The target is a protein annotated as a toxin, from bacteria of the order Campylobacterales; the chain used here may be only one domain of it. The target sequence is: MEFVYDKKKNQILFEQRGLTFEQAIEIIAEEGVLLDFQHPNTEEYPNQKIMVISIDHYPHCIPYVMDGEKFILKTIFKDRRFKYLLEETDED

The binder is a nanobody, a single antibody domain that usually reaches its target through three loops, CDR1, CDR2 and CDR3. Residues are numbered sequentially along each chain. The starting design is: EVQLVESGGGLVQAGGSLRLSCAASGSISNILNTGWYRQAPGKQRVVVASINNIGYITYSNSVKGRFTISRDNAKNTVYLQMNSLKPEDTAVYYCWLRLSVRTKYWGQGTQVTVSS

Modelled complex:
């Protein structure tokens, strides 16, 4: 099982947003993902899924596609709509 | 409320195998991450293996290649298959289950003793 990403995109993410795929991968591995769901536009992105993780106590979305056992990460962006996932406690 | 019950521990000779089970009961909808810790006598609790909700698996270097973690979502059960056991694997093994950023449950632990 492997994470893959475009090195040029990674550099752009760092320059523009202060984010790297390596940072995101570490969080995915050590903490798990808050959500993992199919991209809502299944006509345009039929094979793309979205992970939500917490980076610096803020929700971030990571669109990705699967290629065998490889997770091909596309980008990383903040999304305040998922803030509720960081505020949950013992609720089942 | 969620309760975790570990089973499958015991005494085994070096080179042997054990399979640990961790059954989760209660109101369980989404398991974000789950795995196993162990604590040897007089030592700190350390990570053994984990598996998250996208199927990503981690192992500590000390168990990689010998232990296999798996989960059965229909039964809300996590397994740890332990092969080629060594005396240094002797510990209490705890399963854990994360349901949210802040909600994590631990079991009571199961003793694994590996004799030389």
């Amino acid at each position: 099982m492997e994470f893959v990403y475009d090195k040029k995109k990674n550099q752009i993410l760092f320059e523009q947003r202060g984010l790297t795929f390596e940072q995101a991968i570490e969080i995915i591995a050590e903490e798990g993902v808050l959500l993992d769901f199919q991209h809502p536009n299944t006509e345009e992105y039929p094979n793309q899924k979205i992970m939500v993780i917490s980076i610096d106590h803020y929700p971030h979305c990571i669109p990705y596609v699967m290629d065998g056992e490889k997770f091909i990460l596309k980008t990383i962006f903040k999304d305040r709509r998922f803030k509720y996932l960081l505020e949950e406690t013992d609720e089942d | 409320e969620v309760q975790l019950v570990e089973s499958g521990g015991g005494l085994v000779q070096a080179g042997g195998s054990l399979r640990l089970s961790c059954a989760a009961s209660g109101s369980i909808s989404n398991i974000l991450n789950t795995g196993w810790y162990r604590q040897a006598p007089g030592k700190q609790r350390v990570v053994v293996a984990s598996i998250n909700n996208i199927g990503y698996i981690t192992y500590s270097n000390s168990v990689k290649g010998r232990f296999t973690i798996s989960r059965d979502n229909a039964k809300n059960t996590v397994y740890l298959q332990m092969n080629s056991l060594k005396p240094e694997d002797t510990a209490v093994y705890y399963c854990w289950l994360r349901l949210s950023v802040r909600t994590k449950y631990w079991g009571q632990g199961t003793q694994v003793t590996v004799s030389s």

The site combines two kinds of surface. One is greasy, built from the target's Met1, Phe3, Ile25, Ile28 and Ala29, with Val33, Leu34 and Phe71 nearby. The other is rich in acid, with the target's Glu30, Glu31, Glu87, Glu88 and Asp90. Exposed stretches of target backbone offer hydrogen-bonding partners between them. In the starting model, CDR2 covered much of the greasy part, while CDR3 reached Leu34, Leu86 and Glu88.

Everything below, the structures as well as the verdicts on binding, was computed from predicted complexes; nothing was measured. Each mutant was compared with the reference, meaning the best design so far.

The first mutant carried two CDR2 swaps, Asn53Ser and Tyr56Phe. It came out behind in the prediction, so the reference stayed the starting design. The binder's Asn53 had hydrogen-bonded through its side chain to the backbone of the target's Val33, and Tyr56 had rested against the target's Met1, Phe3 and Ala29. Neither replacement could be placed with confidence. Serine is shorter than asparagine, which may have cost the hydrogen bond, but the pair cannot be separated here.

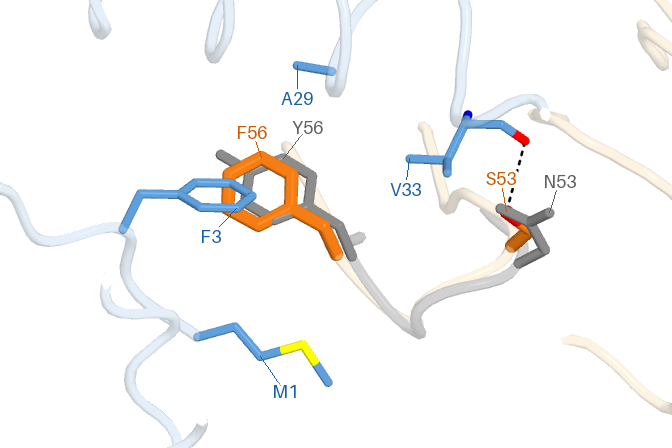
Close-up of Asn53Ser and Tyr56Phe with the target's Met1, Phe3, Ala29 and Val33; old side chains are gray, new ones orange and target residues blue. The close-ups each come from a single predicted structure, whose polar contacts are dashed; only those that persist from model to model count as bonds in the text.

The next mutant joined Leu32Asn in CDR1 to Tyr56Phe in CDR2. It was less likely to bind than the reference, by the model, and was set aside. Leu32 had made only light contact with the target's Gly32, Val33 and Leu34, and Tyr56 had covered Met1, Phe3 and Ala29. Both new side chains were left without a dependable position. Placing polar asparagine beside Val33 and Leu34 probably did not help, though the share owed to each swap is unknown.

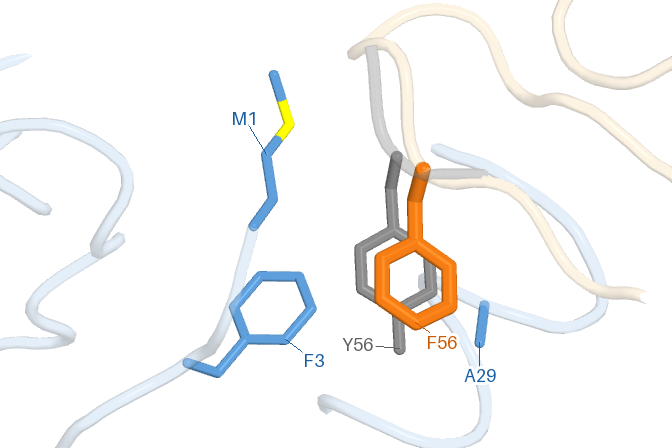
Close-up of Tyr56Phe with the target's Met1, Phe3 and Ala29.

Arg102Lys, in CDR3, was a swap between two positively charged residues. The prediction barely moved, and the reference was kept. Arg102 had hydrogen-bonded to the backbone of the target's Leu86 and lain against Glu88; Lys102 lost the hydrogen bond but stayed against Glu88. Keeping a positive charge beside that acid may be why the loss cost so little.

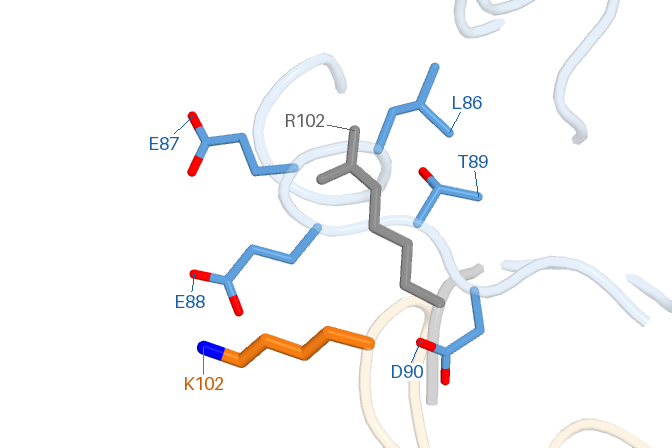
Close-up of Arg102Lys with the target's Leu86, Glu87, Glu88, Thr89 and Asp90.

Two CDR2 swaps, Ser50Val and Ile57Lys, came together in the next mutant. They were predicted to impair binding, and neither was carried forward. Ser50 had only grazed the target's Ala29, and Ile57 had no lasting contact with the target. The replacements had no reliable placement either, so the contacts do not explain the result.

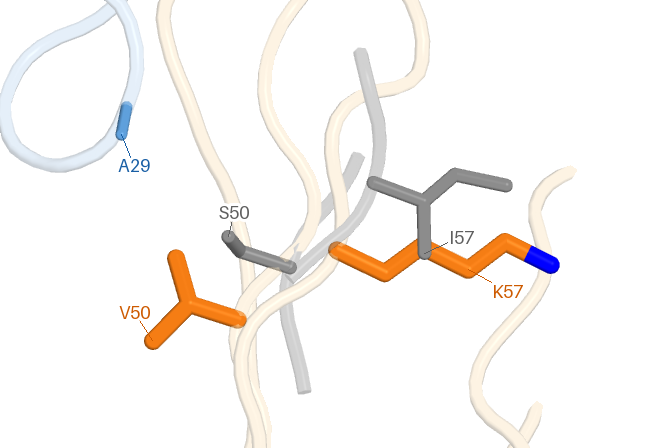
Close-up of Ser50Val and Ile57Lys with the target's Ala29.

Tyr56Asn in CDR2 was then paired with Arg98Ser in CDR3. This mutant fell behind the reference in the prediction, and the starting design remained in place. Tyr56 had covered the target's Met1, Phe3 and Ala29, while Arg98 had lightly touched Glu31. Neither new side chain settled into a trustworthy position. Asparagine is small and polar, a poor match for a greasy patch, and serine lacks arginine's charge; either change could have contributed.

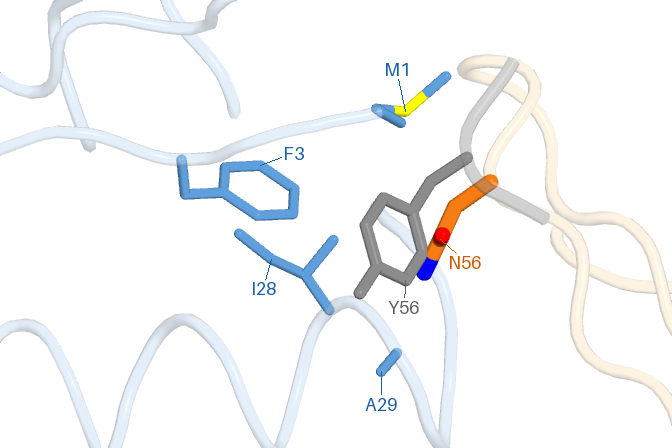
Close-up of Tyr56Asn with the target's Met1, Phe3, Ile28 and Ala29.

Tyr56Met tested the same CDR2 position alone. It was predicted to improve binding and became the new reference. Met56 kept the contacts with the target's Met1, Phe3 and Ala29 and added Ile28. Nearby, the binder's Asn53 now also lay against Val33 and Ile54 against Ile28, while Val101 lost its contact with Leu86. A flexible, nonpolar side chain probably suits this greasy patch.

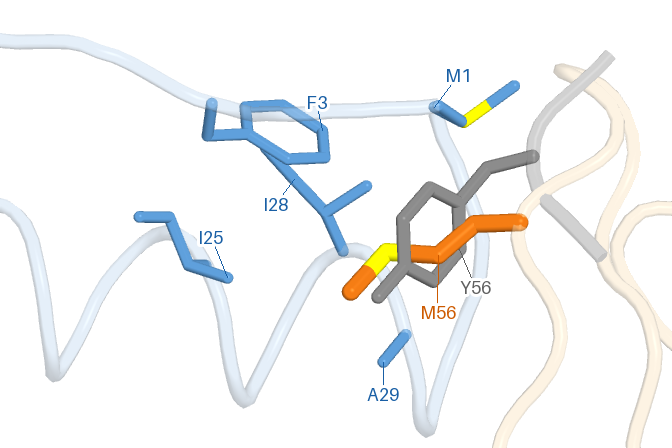
Close-up of Tyr56Met with the target's Met1, Phe3, Ile25, Ile28 and Ala29.

Asn52Gln lengthened a CDR2 side chain while keeping its amide group. The mutant was less likely to bind, by the model, so Asn52 stayed. Asn52 had hydrogen-bonded to the backbone of the target's Ile28; Gln52 had no confident placement. The extra length may have disturbed a contact that the shorter side chain could make.

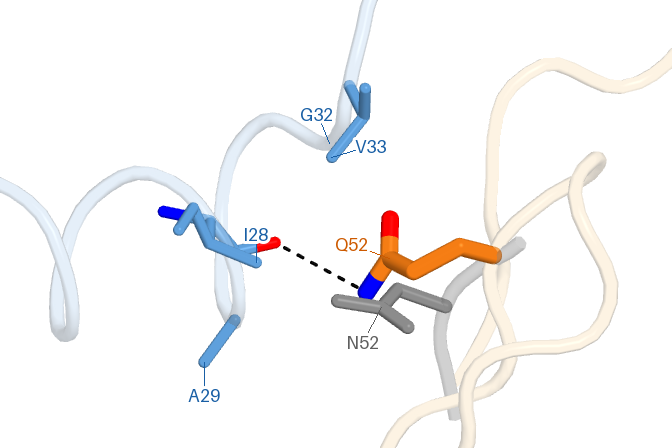
Close-up of Asn52Gln with the target's Ile28, Ala29, Gly32 and Val33.

Ser29Arg and Asn30Arg put two positive charges side by side in CDR1. The mutant came out far ahead in the prediction, and both arginines entered the reference. Neither original residue had a steady contact with the target. Arg30 gained a hydrogen bond to the backbone of Leu34 and a salt bridge with Glu88, while Arg29 still had no settled partner. The binder's Val101 also regained its contact with Leu86. Positive charge near the target's acids is a plausible reason for the gain, but this mutant alone does not divide the credit.

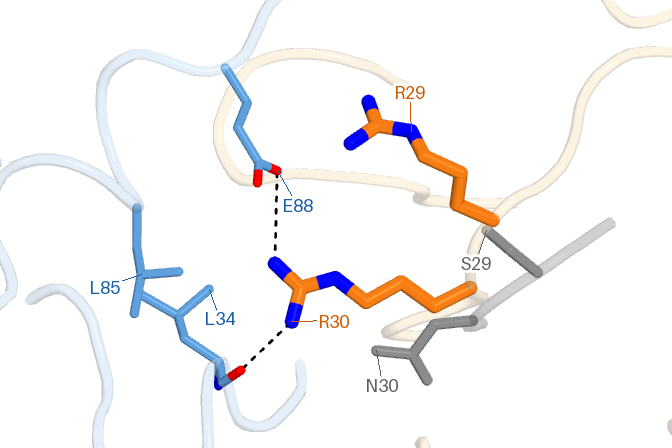
Close-up of Ser29Arg and Asn30Arg with the target's Leu34, Leu85 and Glu88.

Asn53Ser returned, now with Ser100Trp in CDR3. The pair was predicted to impair binding severely and was dropped. Asn53 had hydrogen-bonded to the backbone of the target's Val33 and lain against that residue, while Ser100 had only brushed Glu88. Neither Ser53 nor Trp100 had a well-defined position. Tryptophan is much bulkier than serine and may have been hard to accommodate, but its effect cannot be separated from that of Asn53Ser here.

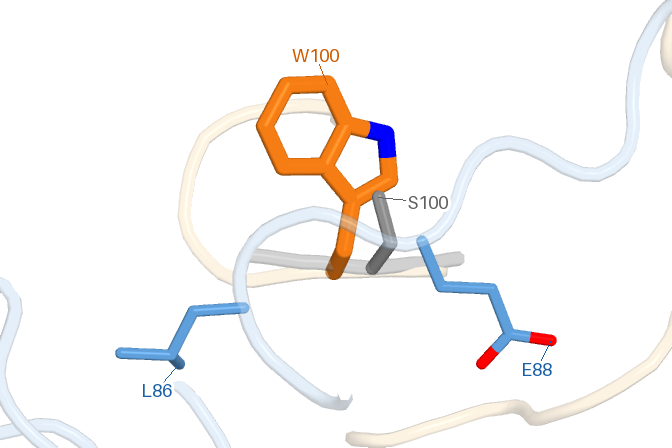
Close-up of Ser100Trp with the target's Leu86 and Glu88.

Gly55Leu added a side chain to a CDR2 glycine. It left the mutant behind the reference in the prediction, so the glycine was retained. Gly55 had touched the target's Met1 lightly, and Leu55 did no more. Elsewhere, the binder's Arg30 lost its salt bridge with Glu88, and Thr103 lost its contact with Asp90. The added bulk seems to have brought no useful new contact.

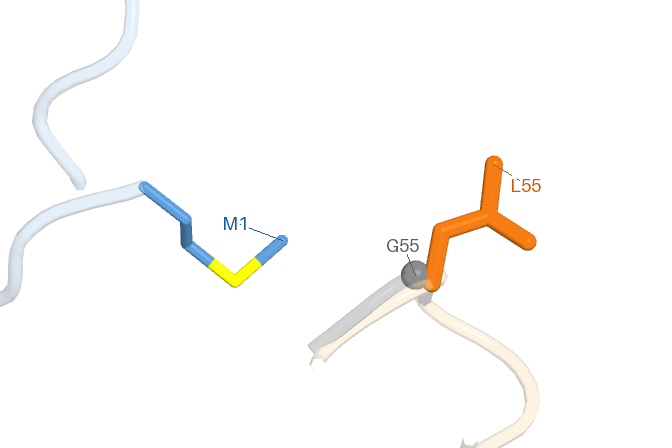
Close-up of Gly55Leu with the target's Met1.

Leu32Ile exchanged one greasy CDR1 residue for another of the same size. By the model, the mutant was far less likely to bind, and Leu32 was kept. Leu32 had made slight contacts with the target's Glu31, Gly32, Val33 and Leu34; Ile32 could not be positioned reliably. Since the two residues are similarly nonpolar, the shape of the side chain probably matters here.

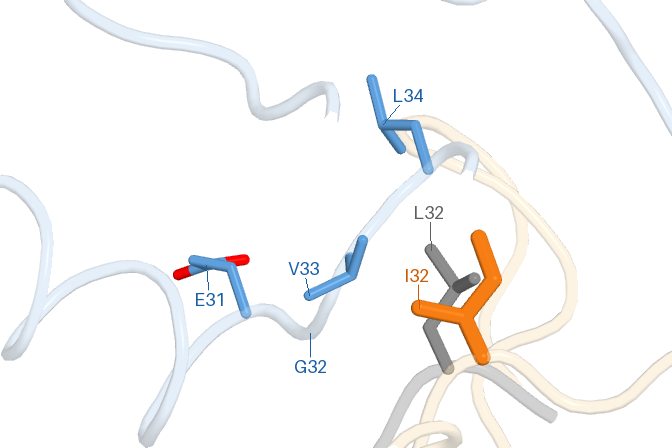
Close-up of Leu32Ile with the target's Glu31, Gly32, Val33 and Leu34.

Arg29Ser in CDR1 and Met56Tyr in CDR2 undid two earlier changes at once. The mutant dropped far behind in the prediction, and the reference kept Arg29 and Met56. Tyr56 still covered the target's Met1, Phe3 and Ala29, and neither Arg29 nor Ser29 had a steady contact. The binder's Asn52 gained a contact with Gly32, while Val101 lost Leu86. These modest changes do not account for so large a drop.

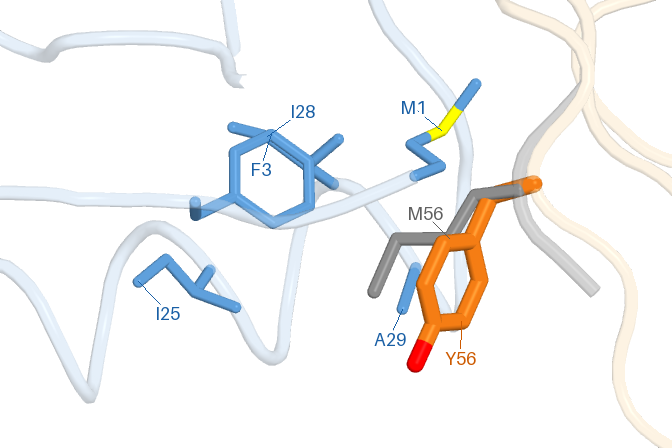
Close-up of Met56Tyr with the target's Met1, Phe3, Ile25, Ile28 and Ala29.

Leu32Val in CDR1 and Ile54Leu in CDR2 both exchanged one greasy residue for another. Together they were predicted to impair binding by a wide margin, and neither was adopted. Leu32 had lightly touched the target's Glu31, Gly32, Val33 and Leu34, and Ile54 had rested against Met1, Ile28 and Val33. Both replacements lacked a confident position. Changing Leu32 had already proved costly in the Leu32Ile prediction, so this result says little about Ile54Leu by itself.

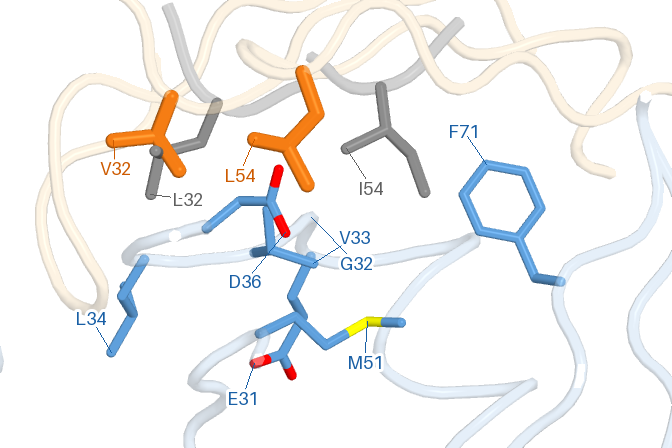
Close-up of Leu32Val and Ile54Leu with the target's Glu31, Gly32, Val33, Leu34, Asp36, Met51 and Phe71.

Asn53Met and Met56Trp altered two CDR2 positions together. The mutant was much less likely to bind than the reference, by the model, and was rejected. Asn53 had hydrogen-bonded to the backbone of the target's Val33, and Met56 had covered Met1, Phe3 and Ala29. No clear placement emerged for either new residue. A methionine side chain cannot replace asparagine's hydrogen bond, which may explain part of the loss; the effect of Trp56 remains unresolved.

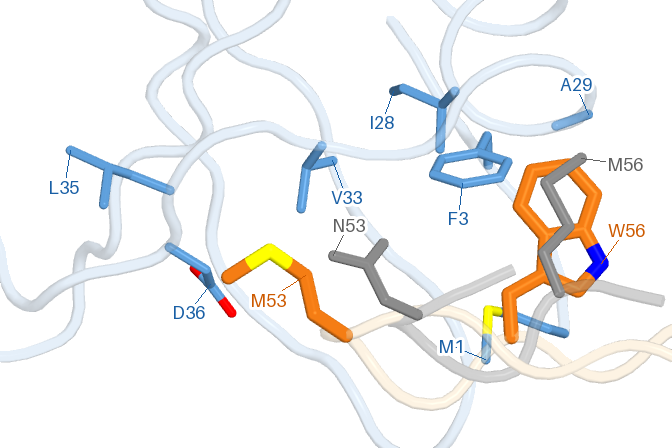
Close-up of Asn53Met and Met56Trp with the target's Met1, Phe3, Ile28, Ala29, Val33, Leu35 and Asp36.

Met56Tyr was then made alone, with Arg29 left in place. It came out behind in the prediction, though less severely than when Arg29Ser accompanied it, and Met56 stayed. Tyr56 held the same contacts with the target's Met1, Phe3 and Ala29. The binder's Arg29 even gained a hydrogen bond to the backbone of Asp92, and Asn52 a contact with Gly32. The contacts do not explain the loss, but the comparison hints that Arg29 helps despite lacking a steady partner in the reference.

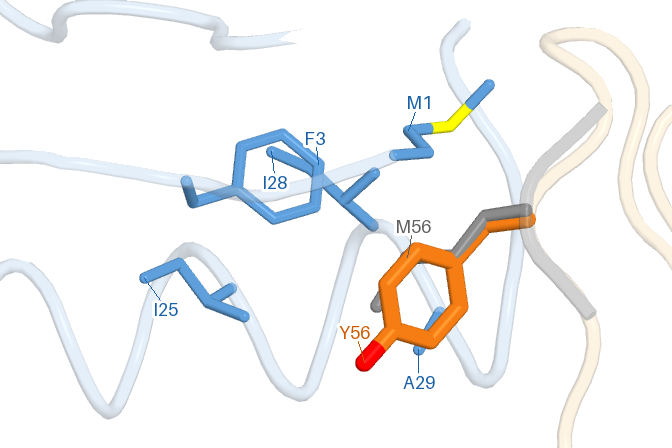
Close-up of Met56Tyr with the target's Met1, Phe3, Ile25, Ile28 and Ala29.

Asn53Ser was also made alone in CDR2. It was predicted to impair binding greatly, so Asn53 remained. The hydrogen bond to the backbone of the target's Val33, and the contact with Val33 itself, gave way to a serine with no confident position. Serine is polar too, so its shorter reach is a likely reason. This mutant shows that the swap is costly in the prediction without any partner.

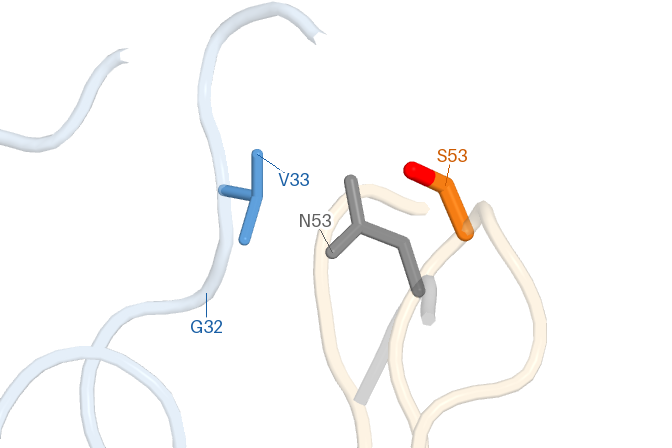
Close-up of Asn53Ser with the target's Gly32 and Val33.

Asn33Leu in CDR1 was combined with Arg98His in CDR3. The prediction was essentially level with the reference, which was left unchanged. Asn33 had hydrogen-bonded to the backbone of the target's Ala29 and Glu30 and touched Glu31; Leu33 lost those bonds but lay against Glu30 and Glu31. Arg98 had also rested against Glu31, whereas His98 had no steady contact. The pair was tolerated overall, although opposing effects could be hidden within it.

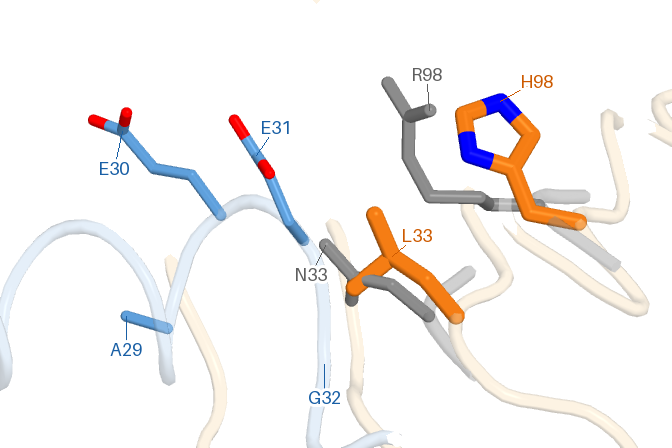
Close-up of Asn33Leu and Arg98His with the target's Ala29, Glu30, Glu31 and Gly32.

Asn33Thr in CDR1 and Ser100Thr in CDR3 introduced two threonines. The mutant was predicted to improve binding, and both swaps joined the reference. Thr33 kept the hydrogen bond to the backbone of the target's Glu30, lost the one to Ala29, and lay against Glu30 and Glu31. Thr100 turned a slight touch on Glu88 into a hydrogen bond to its backbone, with further contact at Thr89. Arg30 lost its salt bridge with Glu88. The new CDR3 contacts may have outweighed that loss, but the two swaps were not separated.

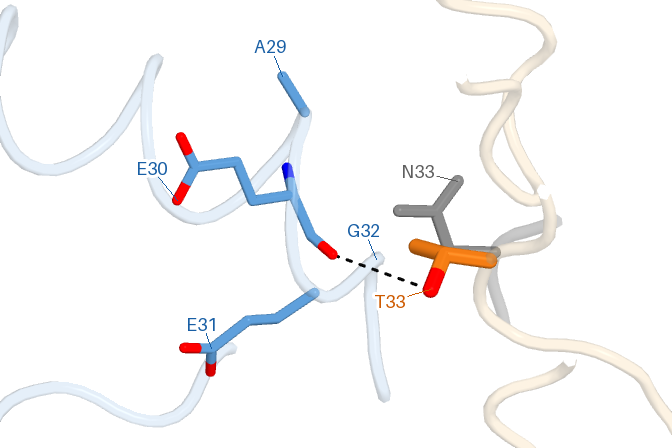
Close-up of Asn33Thr with the target's Ala29, Glu30, Glu31 and Gly32.

The best design overall was this double-threonine mutant, which carries Ser29Arg, Asn30Arg, Asn33Thr, Tyr56Met and Ser100Thr relative to the start. It was predicted to be far more likely to bind than the starting design, with a confident modelled interface. Its sequence is: EVQLVESGGGLVQAGGSLRLSCAASGSIRRILTTGWYRQAPGKQRVVVASINNIGMITYSNSVKGRFTISRDNAKNTVYLQMNSLKPEDTAVYYCWLRLTVRTKYWGQGTQVTVSS

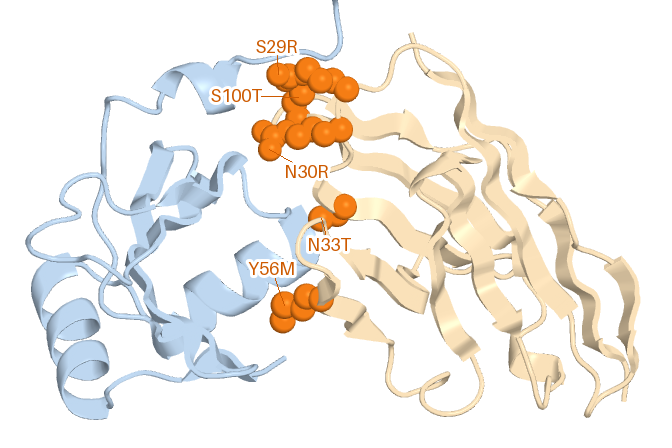
The whole final complex, with the target pale blue, the binder pale orange and the side chains that differ from the start shown as orange spheres.

Taken together, the predictions favor a binder that covers the target's greasy patch, hydrogen-bonds to its exposed backbone and brings positive charge near its acids. At position 56, over the target's Met1, Phe3 and Ala29, they favor methionine over tyrosine, the best-supported lesson at that site. Phenylalanine, asparagine and tryptophan appeared only in losing pairs, so their own effects are less certain.

Asparagine is favored at both 52 and 53, where it hydrogen-bonds to the backbone of the target's Ile28 and Val33 respectively. Lengthening Asn52 or shortening Asn53 is best avoided. Leucine is favored at 32, since even isoleucine was costly there. Ile54 also touches the greasy surface, but its only replacement was tested alongside a change at 32. Gly55 is better left without a bulky side chain.

In CDR1, arginines at 29 and 30 are favored as a pair, with a hint that Arg29 contributes. In the final model, Arg30 hydrogen-bonds to the backbone of the target's Leu34 without keeping its salt bridge to Glu88, so that bridge does not seem essential. Position 33 looks more tolerant: threonine was part of a gain, and leucine part of a draw.

In CDR3, threonine at 100 is promising for reaching the backbone of Glu88, though its benefit was never isolated, and tryptophan there remains doubtful. A positive residue suits 102, where arginine and lysine were nearly equal. Arg98 touches the target's Glu31, but its importance is unsettled. Val101, Thr103 and Tyr105 also contribute modelled contacts, with Leu34, Ser54 and Leu86 for the first and Asp90 for the other two. They were never changed, so the case for keeping them rests on those contacts alone.